Mutating a minibinder against a bacterial flavin reductase-like protein

The target was a bacterial protein containing a flavin reductase-like domain, with this sequence: MTSMTFDPQDQRRIMGKFATGVTVASTRNGDNTWGMTANAVTSLSLDPPLVLLCVKRDGQSHTQFSESGCFVLNILSAKQQAISDRFAFKGPKDFSDLEFTTAETGAPILADSLAWVDCKIVNTVRAGDHDMFIGEILAGDATEEEPLLYFSGGYSQILKNSE

The starting design was a minibinder of 78 residues: SFLSEEEIADNHLNDIYDYIANEDDEDDVYEAFRVATRILYRLGRDEEAQAVLDRAIERFGEEDPDLEEDFKRNAGVI

Folding the sequences together gives this model.
């Protein structure tokens, strides 16, 4: 028997045990807005201030981020599950019916997000079937809203403590 | 002044229904039904959710006898 690689379904099952928040990574090319739901993100560096966004190379999102050179990570609040579902779906990904603001790059900042960082892409690194877009943070803000969480293939929420 | 979570979900459901009506890829259509079912159950619109689920069963149920259980688990209702 020959095993060539780790089973992708096992990888998804196991990695789903690593609970995360949920983002909508957004961008803009001229008048065209684009967003994608993502949790393959991390704070990468404090000096310089860098974050990492992983994007599959064989989709429209990759083209949008590559052409724009920028993104906002919109960290979603617990009440934004519909936003998450919308930008995870294969259908329309624009912001034509959504309220947003902008900061430095022009990438959309969703109203009512828990937090956001507006980034210019300073490097792109190929890693298997994804590229790692490394963004330098130019602006950001946060609220005290509760986060939208993702765990074992489903949405979850934090039990709020009085501490 | 801005769209509520339910209004955003309604717009998304309409996009999903248009996708189902126009998409030829059966795997994509299957997933579209699954997503619509999840959204409706989470909004508490159970009769609508069951109607969408019934459509999915009619279209895919012969080849996927576990479809109803899978969709309901994905929606968090079982």
């Amino acid at each position: 028997m020959t095993s060539m690689t780790f089973d992708p379904q096992d990888q998804r099952r196991i990695m789903g045990k690593f609970a995360t928040g949920v983002t909508v990574a957004s961008t803009r090319n001229g008048d065209n807005t684009w967003g994608m739901t993502a949790n393959a993100v991390t704070s990468l560096s404090l000096d310089p201030p860098l974050v990492l966004l992983c994007v599959k190379r064989d989709g429209q999102s990759h083209t949008q981020f590559s052409e724009s050179g920028c993104f906002v990570l919109n960290i979603l609040s617990a009440k934004q599950q519909a936003i998450s579902d919308r930008f995870a779906f294969k259908g329309p990904k624009d912001f034509s019916d959504l309220e947003f603001t902008t900061a430095e790059t022009g990438a959309p900042i969703l109203a009512d997000s828990l937090a956001w960082v507006d980034c210019k892409i300073v490097n792109t690194v190929r890693a298997g079937d994804h590229d790692m877009f490394i963004g330098e943070i130019l602006a950001g803000d946060a609220t005290e809203e509760e986060p939208l969480l993702y765990f074992s293939g489903g949405y979850s929420q934090i039990l709020k403590n009085s501490e | 002044s801005f769209l509520s979570e339910e209004e955003i979900a309604d717009n998304h459901l309409n996009d999903i229904y248009d996708y189902i009506a126009n998409e030829d890829d059966e795997d994509d259509v299957y997933e579209a039904f699954r997503v619509a079912t999840r959204i409706l159950y989470r909004l508490g619109r159970d009769e609508e959710a069951q109607a969408v689920l019934d459509r999915a069963i009619e279209r895919f149920g012969e080849e996927d006898p576990d479809l109803e259980e899978d969709f309901k688990r994905n929606a968090g209702v079982i």

The site on the target comprised Gln81, Ala82, Ile83, Asp85 and Arg86 in helical structure, Phe89, Lys90, Pro92, Asp97, Glu99 and Asp112 in loops, and Tyr155 in a strand. It thus mixed charged side chains with nonpolar ones.

All structures and binding outcomes here were estimated by computation, and none was measured. Each trial mutated the incumbent, meaning the best design so far, and was judged against it. The first incumbent was the starting design, which could not be placed on the target with confidence.

Trial 1. F2Y in the binder's N-terminal loop and Y19N in helix 1 together had a negative predicted effect. One added a hydroxyl to an aromatic ring, while the other traded a ring for a small amide. Neither the mutant nor the incumbent had a reliable pose, so contacts could not explain the result. Both mutations were dropped.

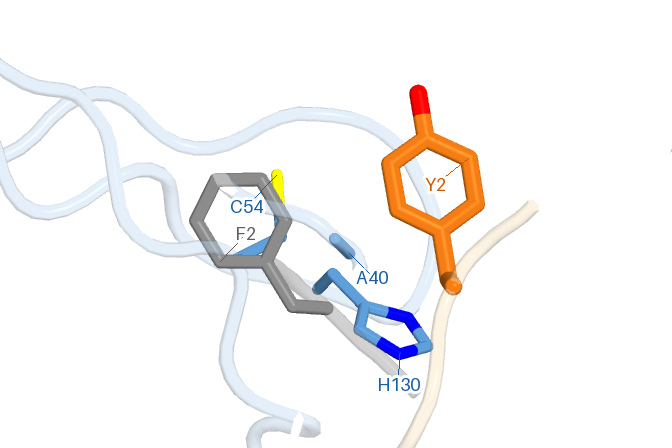
F2Y near target Ala40, Cys54 and His130, with the old binder overlaid on the new pose, the old side chain gray, the new one orange and target residues blue. The close-ups each come from a single predicted structure, whose polar contacts are dashed; the text goes by what most predictions agree on, which may be fewer bonds.

Trial 2. For Y19W in helix 1 with R42L in helix 2, the predicted effect was negative. The pair enlarged a ring and replaced a positive charge with a nonpolar side chain. The binder's placement remained uncertain, leaving no structural explanation, and the starting design stayed.

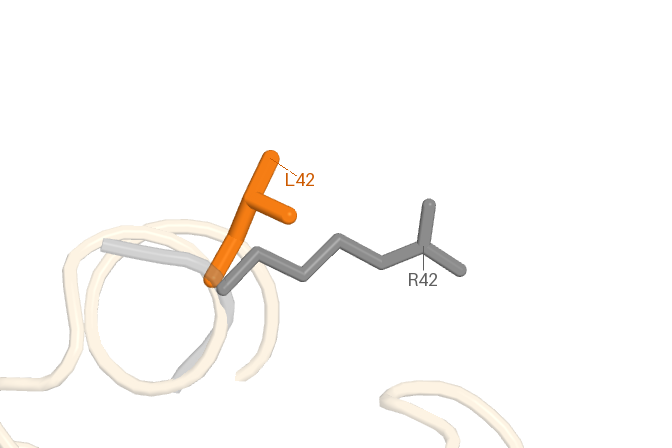
R42L, with the old binder overlaid on the new pose and no target residue near enough to draw.

Trial 3. Combining I8V in helix 1 with R38P in helix 2 gave a negative predicted effect. Valine shortened a nonpolar side chain, and proline, which lacks a backbone NH, tends to disrupt helices. Such disruption was only a possibility, since there was no dependable complex to inspect. Neither mutation was kept.

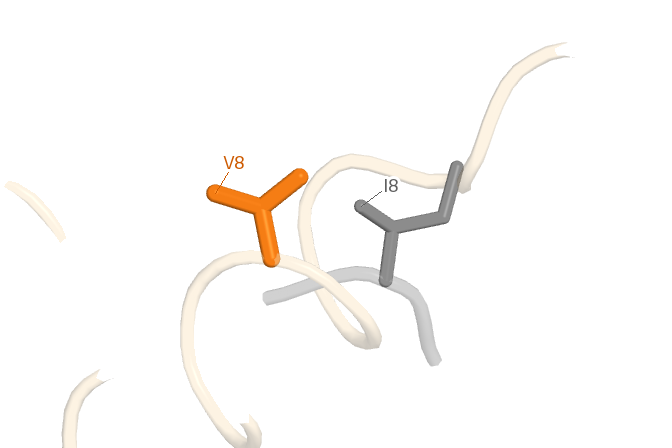
I8V in an overlay of the old binder on the new pose, with no target residue within drawing range.

Trial 4. R38M, alone in helix 2, was predicted to have a negative effect. Methionine retained much of arginine's length without its charge. With the binding mode still unresolved, the decline could not be tied to any interaction, and Arg38 remained.

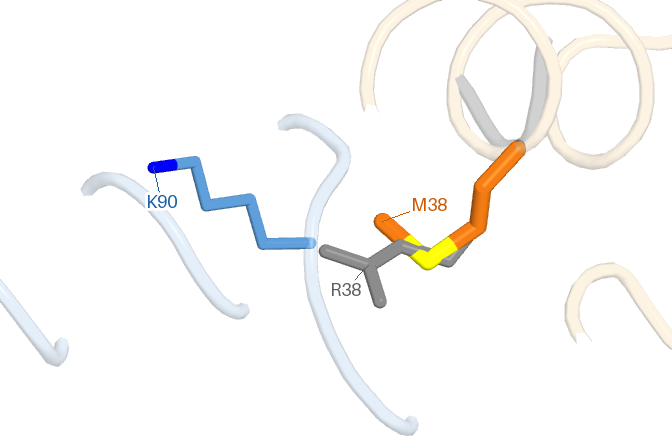
R38M and target Lys90, with the old binder superimposed on the new pose.

Trial 5. The predicted effect of E5F, in helix 1, was negative. Replacing an acid with an aromatic ring offered more nonpolar surface, but no trustworthy pose emerged to show where it went. The incumbent was unchanged.

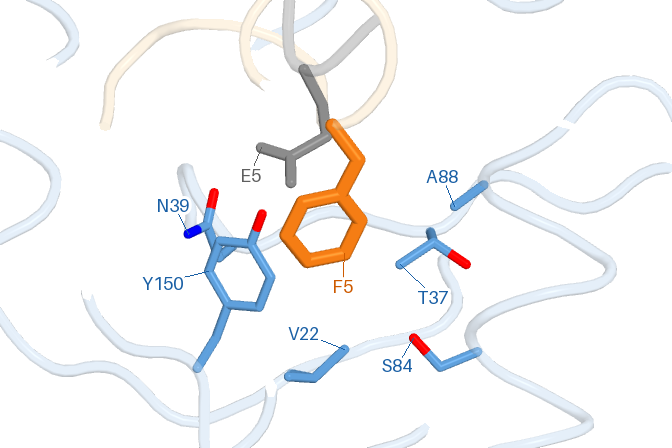
E5F among target Val22, Thr37, Asn39, Ser84, Ala88 and Tyr150, with the old binder superimposed on the new pose.

Trial 6. F2Y in the loop, now paired with H12L in helix 1, had a large positive predicted effect. A credible pose appeared, in which binder Tyr2 rested against target Leu98 and Glu99, and binder Leu12 against target Asp85. Leucine favors helices and is easier to bury than polar histidine, so it may have helped helix 1 settle onto the target. F2Y had not rescued the design in trial 1, but it had a different partner there, so the credit could not be divided. Both mutations entered the new incumbent.

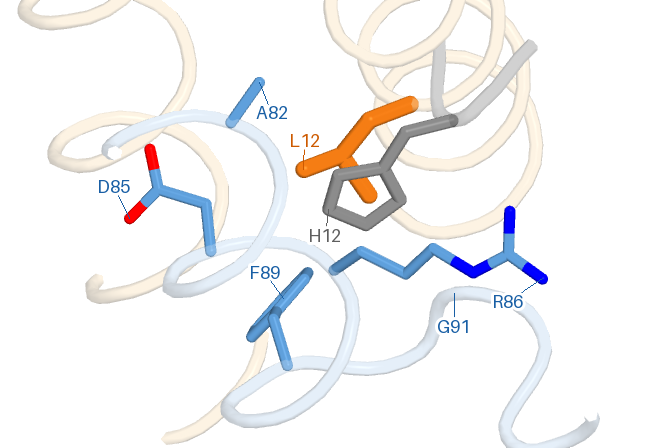
H12L with target Ala82, Asp85, Arg86, Phe89 and Gly91.

Trial 7. Y2T in the loop came with A9Y in helix 1, and the predicted effect was positive. Binder Ala9 had only grazed target Ala82, whereas Tyr9 lay against Ala82 and Asp85 and hydrogen-bonded to Asp85. The smaller Thr2 kept contact with target Glu99 but let go of Leu98. The pose shifted, bringing binder Leu12 onto target Arg86 and Phe89, and binder Asp15 onto target Pro92. Meanwhile binder Leu3 lost a backbone hydrogen bond with target Asp97, and binder Glu5 left target Lys79 and Gln80. Tyrosine's ring and hydroxyl plausibly suited a spot where a small nonpolar residue adjoined an acid, although this trial did not separate the mutations. Both were carried forward.

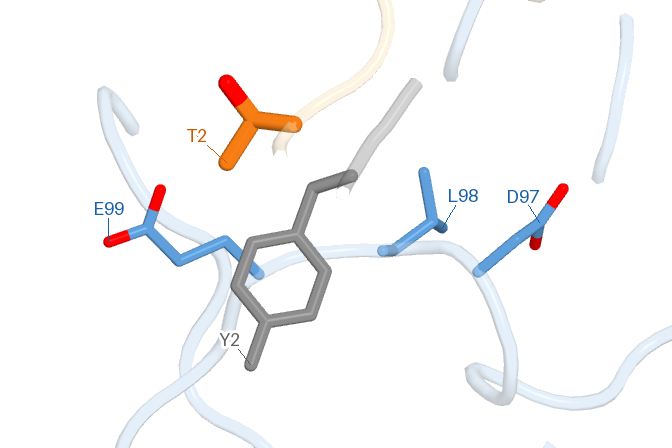
Y2T beside target Asp97, Leu98 and Glu99.

Trial 8. With Y9E in helix 1 and A32H in helix 2, the predicted effect was strongly negative. Binder Glu9 still touched target Ala82, but in place of tyrosine's hydrogen bond it put a negative charge near Asp85. Binder His32 reached target Phe89 and Lys90 and hydrogen-bonded to the Lys90 backbone, where alanine had merely brushed Phe89. The pose moved, and despite some gains elsewhere, binder Ile8 lost target Ile83 while binder Leu12 lost target Arg86 and Phe89. Charge repulsion and a loosened helix 1 were plausible causes, though His32 could also have contributed. The pair was discarded.

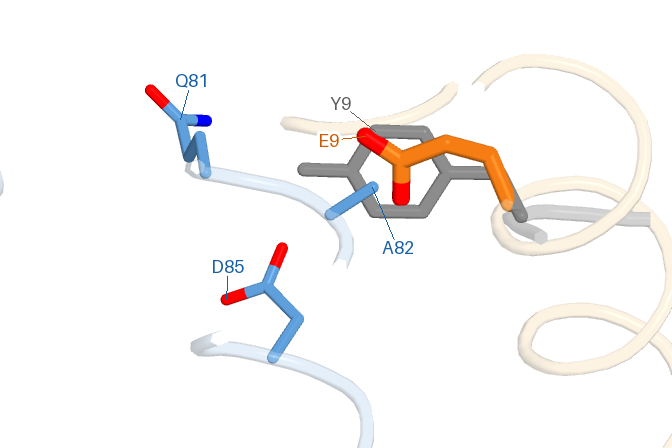
Y9E with target Gln81, Ala82 and Asp85.

Trial 9. Y9M by itself produced a large negative predicted effect. Binder Met9 maintained contact with target Ala82 but neither lay against Asp85 nor hydrogen-bonded to it. Target Phe89 gained a contact from binder Glu31 and lost the one from Leu12. This single mutation showed that Tyr9 mattered in the model even when its replacement brought no repelling charge. Nonpolar bulk was apparently insufficient without the ring, the hydroxyl or both. Tyr9 stayed.

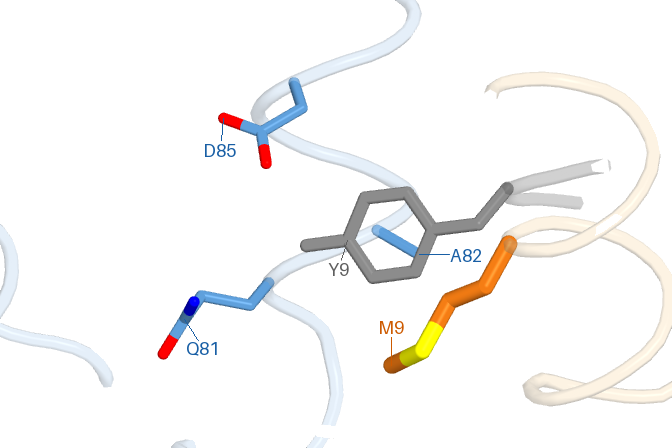
Y9M next to target Gln81, Ala82 and Asp85.

Trial 10. Y19R, in helix 1, was negative in its predicted effect. Like the tyrosine, binder Arg19 contacted target Phe89 and Lys90, and it added a hydrogen bond to the Lys90 backbone. However, binder Asp15 parted from target Pro92. A flat ring may have suited this surface better than a flexible, positive side chain beside a lysine. The extra hydrogen bond did not secure an improvement, and Tyr19 was retained.

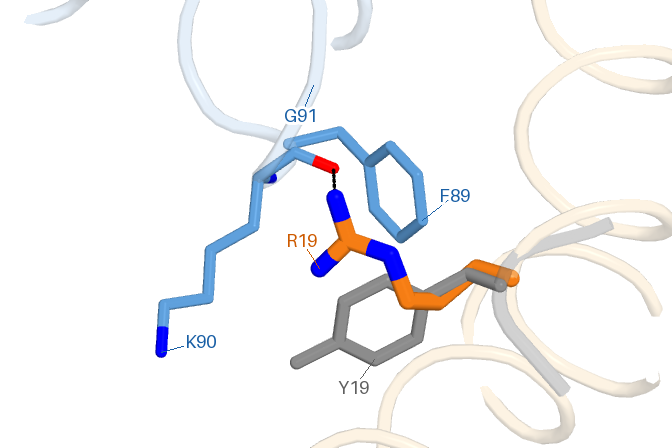
Y19R with target Phe89, Lys90 and Gly91.

Trial 11. A positive predicted effect followed V35M in helix 2. Binder Val35 had made no consistent contact with the target, but Met35 reached Phe89. Elsewhere, binder Asn11 gained a hydrogen bond to target Asp97, and binder Ile8 lost contact with target Arg86. Methionine's longer, flexible side chain probably bridged a gap that valine could not, and its sulfur is generally well suited to an aromatic neighbor. This design became the incumbent.

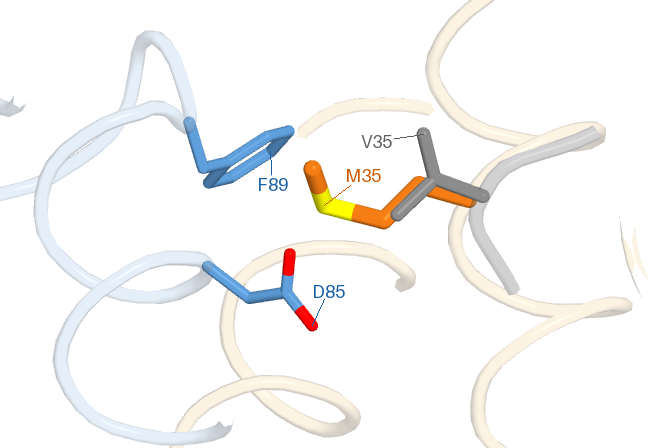
V35M with target Asp85 and Phe89.

Trial 12. Y9A in helix 1 and M35I in helix 2 jointly had a strongly negative predicted effect. Binder Ala9 made only glancing contact with target Ala82, giving up tyrosine's interactions with Asp85. Binder Ile35 still met target Phe89 and also touched Asp85. Binder Glu5 gained contacts with target Gln80 and Ala82, including a hydrogen bond to the Ala82 backbone, while the Asn11 bond to target Asp97 disappeared. Given trial 9, losing Tyr9 was the likelier cause, but isoleucine's own effect remained unknown. Neither mutation survived.

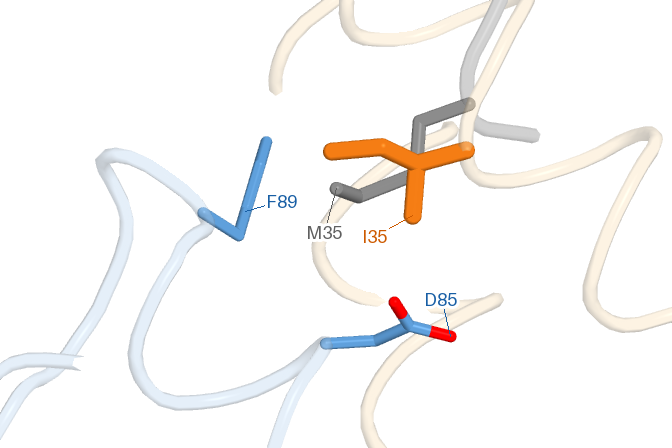
M35I beside target Asp85 and Phe89.

Trial 13. When Y9A was combined with D46K in helix 3, the predicted effect was negative by a wide margin. Binder position 46 had no lasting target contact with either charge. Ala9 again scarcely reached target Ala82 and left Asp85. Binder Glu5 bonded to the target Ala82 backbone, but binder Asn11 lost target Asp97 and binder Asp15 lost target Pro92. The pattern pointed to the missing tyrosine, although an indirect effect of the charge reversal could not be excluded. The incumbent held.

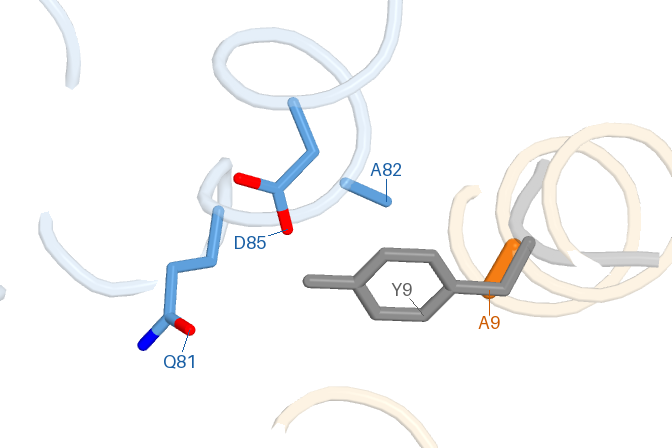
Y9A with target Gln81, Ala82 and Asp85.

Trial 14. N11D in helix 1 plus M35Y in helix 2 yielded a large negative predicted effect. Binder Asn11 had hydrogen-bonded to target Asp97, whereas Asp11 set one acid close to another. Binder Tyr35 kept contact with target Phe89, leaned on Asp85 and hydrogen-bonded to both its side chain and its backbone. Binder Ile8 also regained target Arg86. Repulsion at position 11 may have outweighed these gains, or the rigid ring may have fitted less comfortably than methionine. The trial could not distinguish these explanations, and both mutations were dropped.

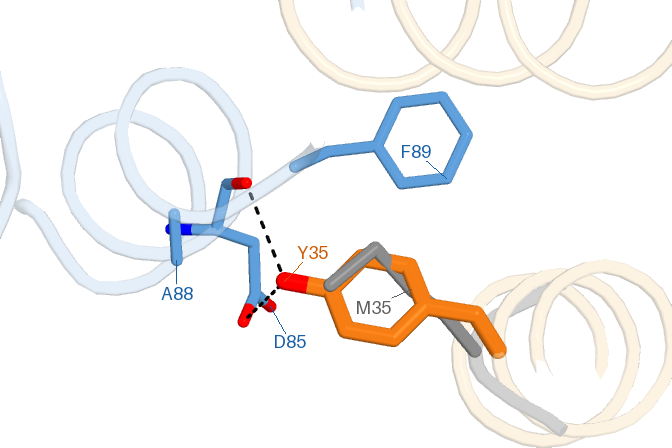
M35Y with target Asp85, Ala88 and Phe89.

Trial 15. For A32L in helix 2, the predicted effect was negative. Binder Leu32 sat against target Phe89, which alanine had only skimmed. Further contacts formed from binder Asp15, Tyr19 and Met35 to target Phe89, Gly91 and Asp85, respectively. Yet the Asn11 bond to target Asp97 and the Asp15 contact with target Pro92 were lost. Added bulk may have nudged helix 1 out of its preferred position, a reading also compatible with His32 in trial 8. Ala32 was kept.

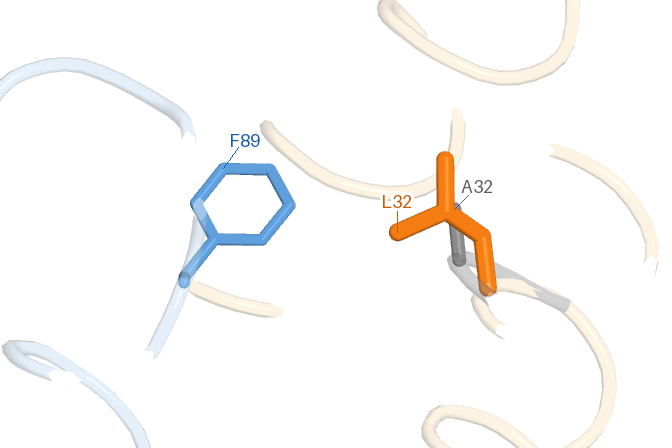
A32L beside target Phe89.

The best design overall came from trial 11 and differed from the start by F2T, A9Y, H12L and V35M. Its modelled interface was confident, and its predicted binding was far better than that of the starting design.

Its sequence was: STLSEEEIYDNLLNDIYDYIANEDDEDDVYEAFRMATRILYRLGRDEEAQAVLDRAIERFGEEDPDLEEDFKRNAGVI

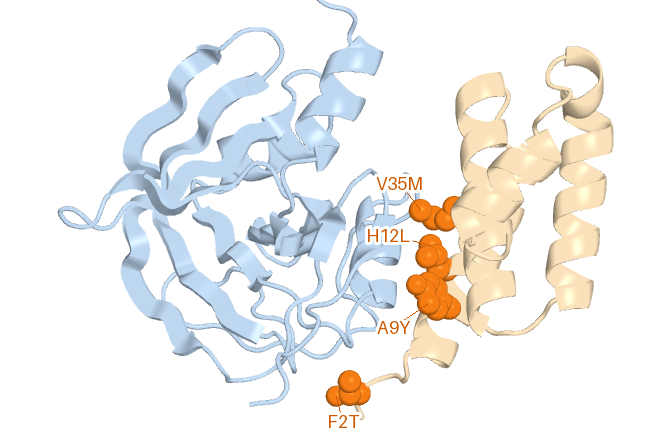
The whole final complex, with the target pale blue, the binder pale orange and side chains that differ from the start shown as orange spheres.

Against this target, the predictions favored a binder that engaged Asp85 and covered Phe89. The best-supported preference was tyrosine at binder position 9, lying across target Ala82 and Asp85 and hydrogen-bonding to the acid. Around target Phe89, the favored design placed nonpolar Leu12 and Ile16, aromatic Tyr19 and long, flexible Met35, leaving a small alanine at position 32. Binder Ile8 added nonpolar contact with target Ala82 and Ile83, and binder Asp15 rested against target Pro92.

Polar interactions completed the modelled interface. Binder Asp28 and Arg38 formed salt bridges with target Lys90 and Asp85, respectively, while binder Ser1, Asn11 and Arg42 hydrogen-bonded to target Glu99, Asp97 and Gln81. None of these was tested alone in a reliable pose.

The predictions disfavored replacing Tyr9, putting arginine at position 19 and enlarging position 32. Acids at binder positions 9 and 11, facing target Asp85 and Asp97, also looked worth avoiding, though each was tried only alongside another mutation. New contacts were no guarantee of better predicted binding, particularly when helix 1 gave up existing ones.